# A nanobody against a DUF222 domain-containing protein from Actinomycetes

Target sequence: MADETAEDSDLVAGERRIDLLRALSYVQTESGPDGEYIVHGDLPPEVAPPFIRAVMRVEAELLLRDAELVTVGNEEPRTPEERRTDAFVALLLRIDDRS

Starting nanobody: QVQLVESGGGLVQAGGSLRLSCAASGSTFRLNVMGWYRQAPGKQRELVAAILSGGDAYYGDFVKGRFTISRGNAKNTVYLQMNSLSVEDTAVYYCAAIVALELFVFKVYWGQGTQVTVSS

Computed backbone of the complex, before any changes:
Amino acid sequence: MADETAEDSDLVAGERRIDLLRALSYVQTESGPDGEYIVHGDLPPEVAPPFIRAVMRVEAELLLRDAELVTVGNEEPRTPEERRTDAFVALLLRIDDRS
Amino acid sequence: QVQLVESGGGLVQAGGSLRLSCAASGSTFRLNVMGWYRQAPGKQRELVAAILSGGDAYYGDFVKGRFTISRGNAKNTVYLQMNSLSVEDTAVYYCAAIVALELFVFKVYWGQGTQVTVSS
Repeated sequence: MADETAEDSDLVAGERRIDLLRALSYVQTESGPDGEYIVHGDLPPEVAPPFIRAVMRVEAELLLRDAELVTVGNEEPRTPEERRTDAFVALLLRIDDRS
Repeated sequence: QVQLVESGGGLVQAGGSLRLSCAASGSTFRLNVMGWYRQAPGKQRELVAAILSGGDAYYGDFVKGRFTISRGNAKNTVYLQMNSLSVEDTAVYYCAAIVALELFVFKVYWGQGTQVTVSS
């Protein structure tokens, strides 16, 4: 009856939430000249790998979903660039959605 | 520059429905993500729903299947169908859009907001 799912619930895209949050602490936001926000980060090598792996896993999930949608006859698949951007945003939303 | 124009807010009885719309204009950039946030008086802004360029949708926990986000065919319009409304849903609803230039370079745009008031 013992189940490891409780420890799995602390994972986001296969990485520990705490490791992803630590990587995000190196991301900075600046105001742009036209009132937009510019988000950028410079991640040290010791904190970058969990974040990169998580993004790649989400990107792979979206690729499979795009292949399924094409098969069902839905919308045109997103471009590789759009998918990478979507994966990054999806990861951020999943990190925030711990509640 | 991108301008976001919300519509569809208003006064509704508890248990009722509203459909919010948000249209982006003036942009030559593709909108990667569109979504809705809300803010009630004295509270922090919270995510209601977001939809990615591929159609993947995300919802705040409080939504619990009552709201549905969708995106128009041209991908520059987003809709929020709000059903089973309750007084707790009373807030100003803001449309938001994100344009990603690179993995860590984003522009974020906000609309002016539209009031939703749910009476009991």

In the starting complex, the nanobody's CDR1 and CDR2 loops lie along a target helix bearing Glu82, Thr85, Asp86, Val89 and Leu93, with the target's Arg65 and Arg78 nearby. CDR3 reaches the target's Phe51 and Phe88 and a strand carrying Glu36 and Val39. Numbering is sequential along each chain and follows no antibody scheme.

All structures and outcomes here are computed predictions, and real binding may differ.

## CDR2 and CDR3 along the helix and strand

Q: What does Ser53Thr do in the binder's CDR2?

A: Predicted binding is unchanged. Like serine, threonine hydrogen-bonds to the target's Asp86 through both backbone and side chain. It also rests against Glu82, to no evident benefit, so the starting design remains the baseline, the best design so far.

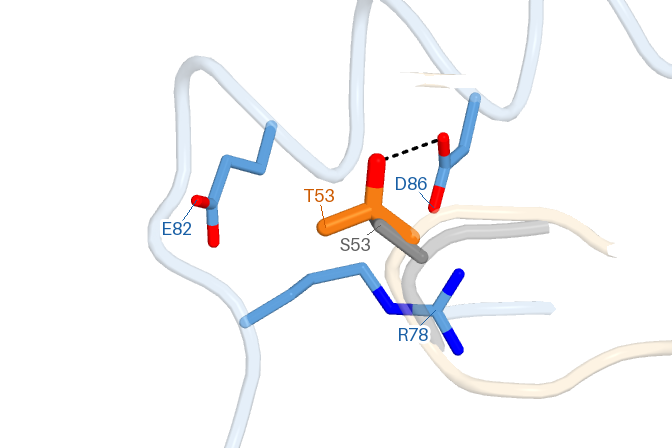
Ser53Thr, with the old side chain in gray, the new one in orange, and target Arg78, Glu82 and Asp86 in blue. In every panel, a dashed line is a polar contact in that particular model; the text goes by what most predictions agree on, which may be fewer bonds.

Q: What about Ser53Asn together with Tyr58His, both in CDR2?

A: Predicted affinity stays about level, and neither edit is kept. Asparagine preserves the hydrogen bonds to target Asp86 and packs against it and Glu82. The smaller histidine ring retains tyrosine's contact with target Leu93 but loses Ala90. The edits may each be neutral, or they may cancel.

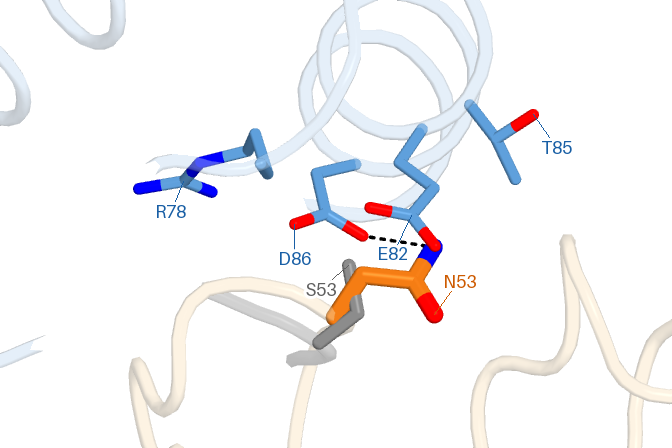
Ser53Asn beside target Arg78, Glu82, Thr85 and Asp86.

Q: How does a CDR3 variant with Leu103Val and Lys107Tyr fare?

A: The modelled interaction is about as strong as before. Leu103 only grazes target Arg84, whereas valine sits against Phe88. Tyrosine keeps lysine's contact with target Glu36 and adds Ile38. This extra nonpolar contact brings no net gain, and the baseline stands.

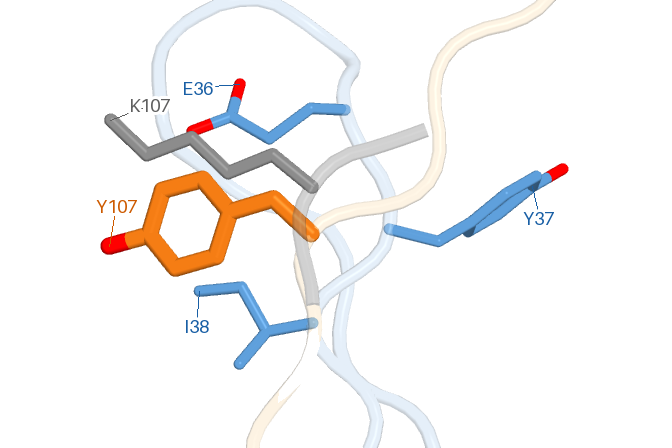
Lys107Tyr along target Glu36, Tyr37 and Ile38.

Q: What follows from Asp56Tyr in CDR2?

A: Predicted binding is greatly reduced, and the edit is dropped. Aspartate forms salt bridges with the target's Arg65 and Arg78, despite lying near the like-charged Asp86. The tyrosine variant cannot be placed reliably on the target, probably because a bulky, neutral ring cannot replace that charge pairing.

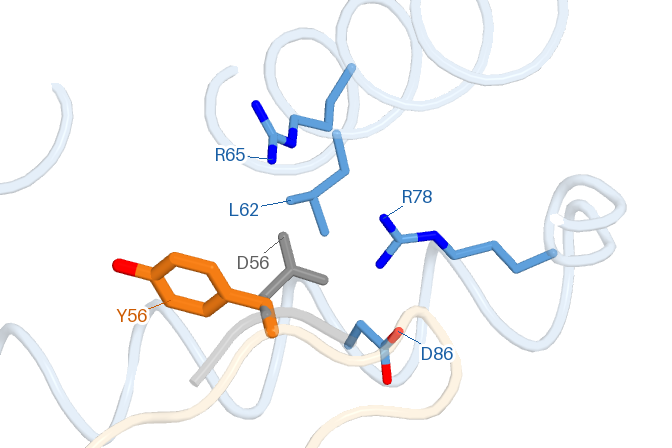
Asp56Tyr with target Leu62, Arg65, Arg78 and Asp86.

Q: What is the effect of Ala100Thr plus Val105Ile in CDR3?

A: There is no appreciable change in predicted affinity, so the baseline stays. Threonine lies against target Thr85 as alanine does, and adds a hydrogen bond to it. Residue 105 only skims the target strand, near Ile38 and Val39 as valine and near Val39 and His40 as isoleucine.

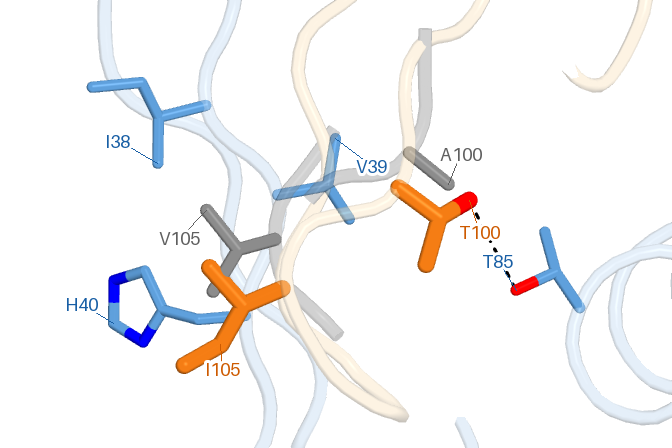
Val105Ile and Ala100Thr with target Ile38, Val39, His40 and Thr85.

Q: What happens when Gly54Arg puts a long side chain into CDR2?

A: Predicted binding holds steady. Glycine's backbone hydrogen bond to target Asp86 disappears. Arginine instead bonds to the backbone of Glu76 and Pro77, lies along Arg78 and forms a salt bridge with Glu82. The trade appears even, and glycine stays.

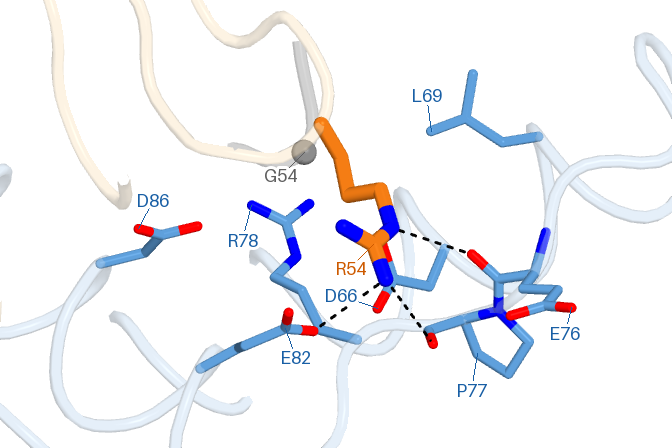
Gly54Arg near target Glu76, Pro77, Arg78, Glu82 and Asp86.

## The surface around the target's Asp86, Phe88 and Val89

Q: How do Val33Leu in CDR1 and Phe104Leu in CDR3 act together?

A: The modelled interaction gets weaker, and both are discarded. In the baseline, Val33 touches target Val89, while Phe104 nestles against Phe51 and Phe88. The variant has no dependable bound arrangement. Crowding at 33 or lost aromatic packing at 104 could be responsible, but the pair cannot tell these apart.

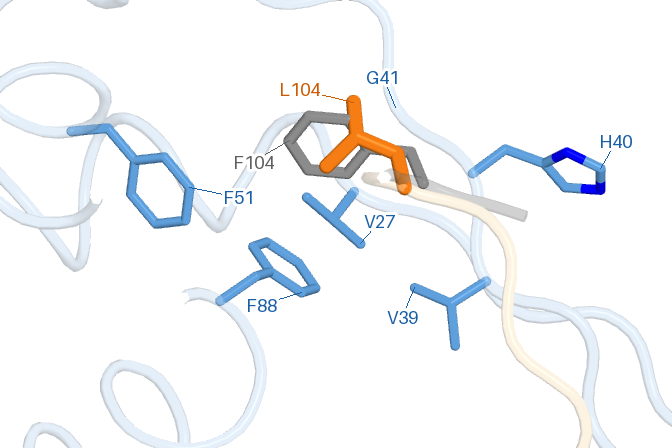
Phe104Leu among target Val27, Val39, Gly41, Phe51 and Phe88.

Q: What does Leu52Gln do in CDR2?

A: Predicted affinity decreases sharply, so leucine stays. It packs against the target's Asp86 and Val89, whereas with glutamine the binder's position becomes uncertain. A likely reason is that a polar amide is costly to bury against valine, which offers its side chain no hydrogen bond.

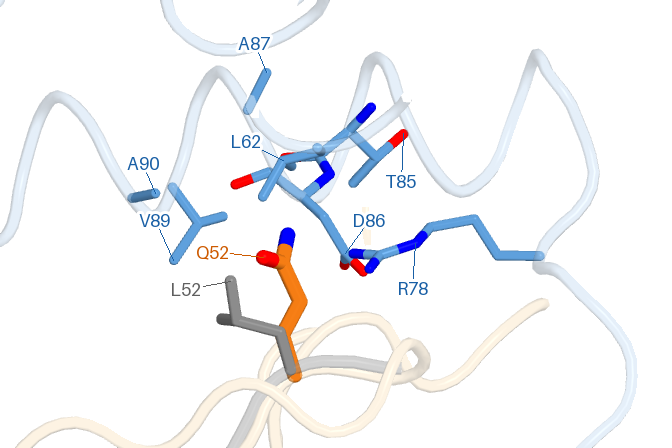
Leu52Gln laid onto the earlier design's pose, near target Leu62, Asp86, Val89 and Ala90.

Q: And Phe106Leu in CDR3?

A: Predicted binding is improved, and this variant becomes the baseline. Phenylalanine contacts target Val39 and Phe88. Leucine keeps the Phe88 contact and forms a hydrogen bond between its backbone and that of Val39, suggesting that a smaller side chain lets CDR3 settle against the strand. Elsewhere, binder Leu103 gains packing with target Arg84, while binder Leu52 loses its contact with Val89.

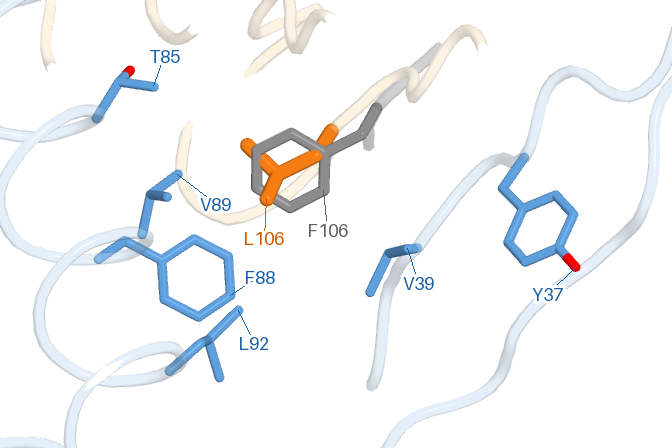
Phe106Leu among target Tyr37, Val39, Phe88, Val89 and Leu92.

Q: How does Gly54Gln in CDR2 compare with this baseline?

A: It reduces predicted binding and is set aside. Glutamine bonds to the backbone of target Glu76 and leans on Arg78, but lacks the Glu82 salt bridge that arginine makes here. It may offer too little in return for glycine's flexibility, although the two edits are tested on different baselines.

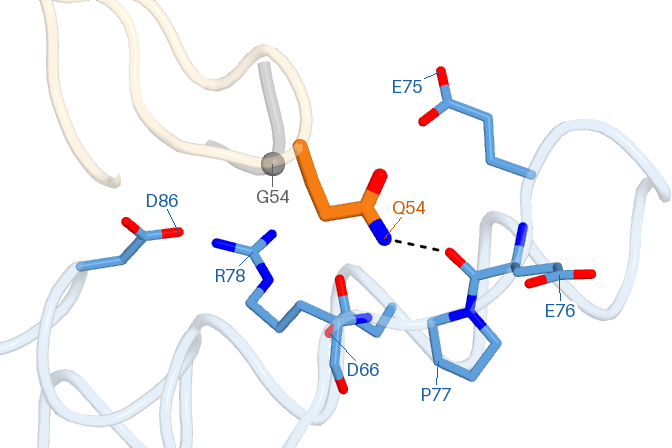
Gly54Gln near target Glu75, Glu76, Pro77, Arg78 and Asp86.

Q: What comes of pairing Ala100Thr with Val108Tyr in CDR3?

A: Predicted affinity decreases, and neither is carried forward. Threonine again adds a hydrogen bond to target Thr85. Tyrosine keeps valine's backbone bond and packing with target Tyr37 and also reaches Val39, so the contacts do not explain the loss. Ala100Thr is tolerated in the earlier pair, which casts suspicion on the large ring at 108 without isolating it.

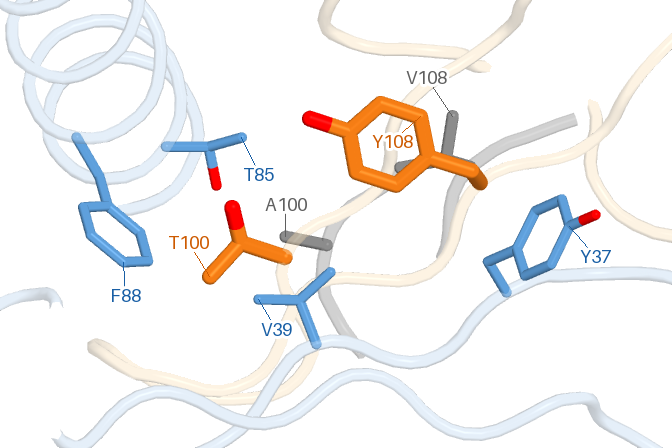
Val108Tyr and Ala100Thr with target Tyr37, Val39, Thr85 and Phe88.

Q: What does Val33Ala do in CDR1?

A: The modelled interaction gets stronger, and the edit joins the baseline. Alanine gives up most of valine's contact with target Val89, but its neighbours rearrange. Binder Arg30 gains a salt bridge to target Asp86 and packs against Glu82, while binder Asn32 exchanges packing for a hydrogen bond with Thr85. The binder's Ser53 loses its bonds to Asp86. Less bulk at 33 may let CDR1 fit the helix better.

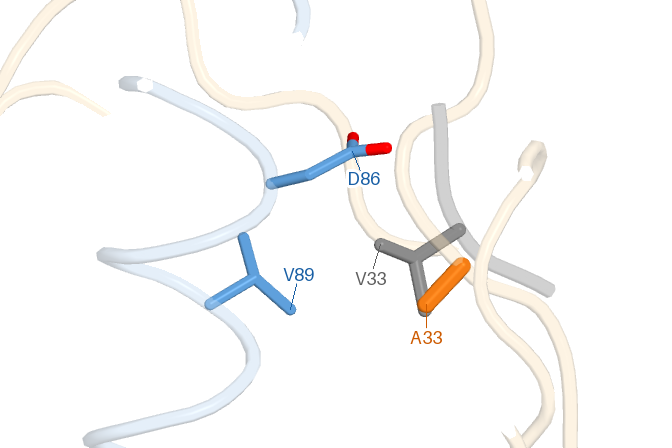
Val33Ala opposite target Asp86 and Val89.

## The strand edge and the target's arginines

Q: What is the result of Tyr109Leu at the end of CDR3?

A: Predicted binding is much reduced, so tyrosine is retained. Both residues rest on target Glu36, and the differences appear elsewhere. Backbone hydrogen bonds vanish between binder Phe104 and target Gly41 and between binder Asp61 and target Asp97, although CDR2 gains contacts with Asp86 and Ala90. The ring may help hold CDR3 in shape.

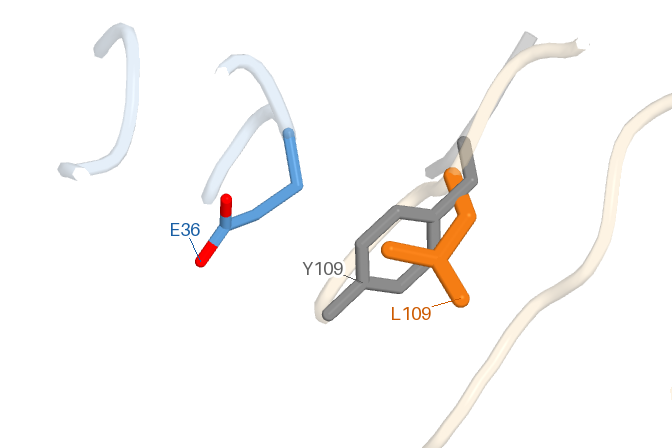
Tyr109Leu next to target Glu36.

Q: How does the binder respond to Asp56Glu in CDR2 with Val108Ile in CDR3?

A: Predicted affinity increases, and both edits enter the baseline. Aspartate forms salt bridges with target Arg65 and Arg78. The longer glutamate keeps only the Arg78 bridge but packs against Leu62 and Arg65. Isoleucine preserves the backbone bond to target Tyr37. The contacts change more at 56, but either edit could contribute.

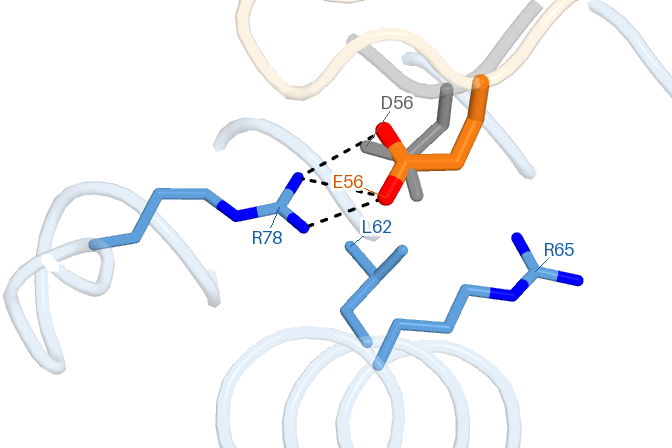
Asp56Glu facing target Leu62, Arg65 and Arg78.

Q: What about Leu31Ile in CDR1 with Leu103Pro in CDR3?

A: The pair weakens the modelled interaction and is not kept. Residue 31 has no lasting target contact in either form. Proline loses leucine's packing against target Arg84 and Phe88, and neighbouring Phe104 loses its backbone bond to target Gly41. Proline's constrained backbone is the likelier cause, though it is not tested alone.

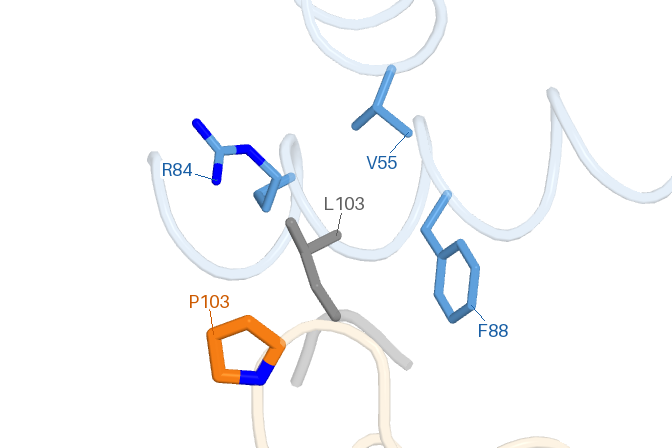
Leu103Pro near target Val55, Arg84 and Phe88.

Q: What does Leu106Ala do in CDR3?

A: Predicted binding is reduced, and leucine remains. Alanine keeps the backbone bond to target Val39 but loses the packing against Val39 and Phe88. Taken with Phe106Leu, this suggests that the position needs enough bulk to fill the space, yet less than an aromatic ring.

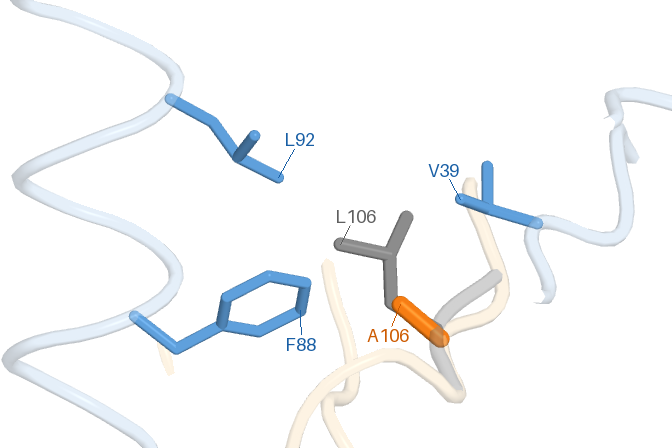
Leu106Ala with target Val39, Phe88 and Leu92.

## The whole interface

The best design carries Val33Ala, Asp56Glu, Phe106Leu and Val108Ile, and its predicted binding is greatly improved over the start.

Final nanobody: QVQLVESGGGLVQAGGSLRLSCAASGSTFRLNAMGWYRQAPGKQRELVAAILSGGEAYYGDFVKGRFTISRGNAKNTVYLQMNSLSVEDTAVYYCAAIVALELFVLKIYWGQGTQVTVSS

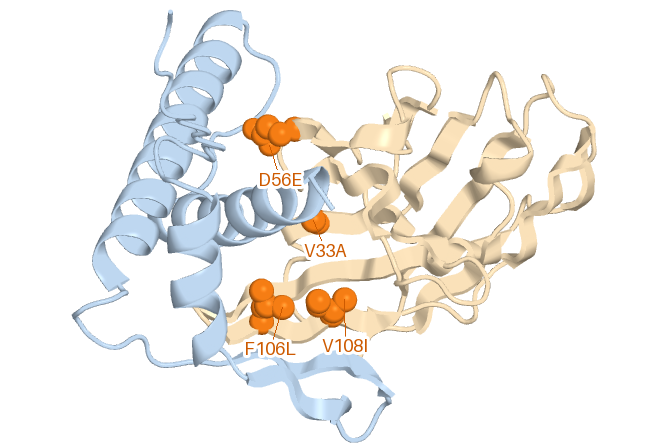
The final complex, with the target in pale blue, the binder in pale orange and side chains that differ from the start as orange spheres.

The predictions favor a CDR3 that runs along the target strand, with the backbones of binder residues 104, 106 and 108 bonded to target Gly41, Val39 and Tyr37. The binder's nonpolar Leu103, Phe104 and Leu106 gather around target Phe88. Leucine is preferred to both phenylalanine and alanine at 106, and tyrosine to leucine at 109.

Against the helices, the predictions favor a small residue at binder position 33, nonpolar leucine at 52 and an acidic side chain at 56, facing the target's arginines. Position 53 appears to tolerate other small polar residues, and 54 accepts glycine or arginine.

They argue against a neutral ring at 56 and glutamine at 52 or 54. On the less certain evidence of paired edits, they also discourage leucine at 33 or 104, proline at 103 and tyrosine at 108. Added contacts often leave predicted affinity unchanged here, so the better guide is side chains sized to fit, with the charge pairing and backbone bonds preserved.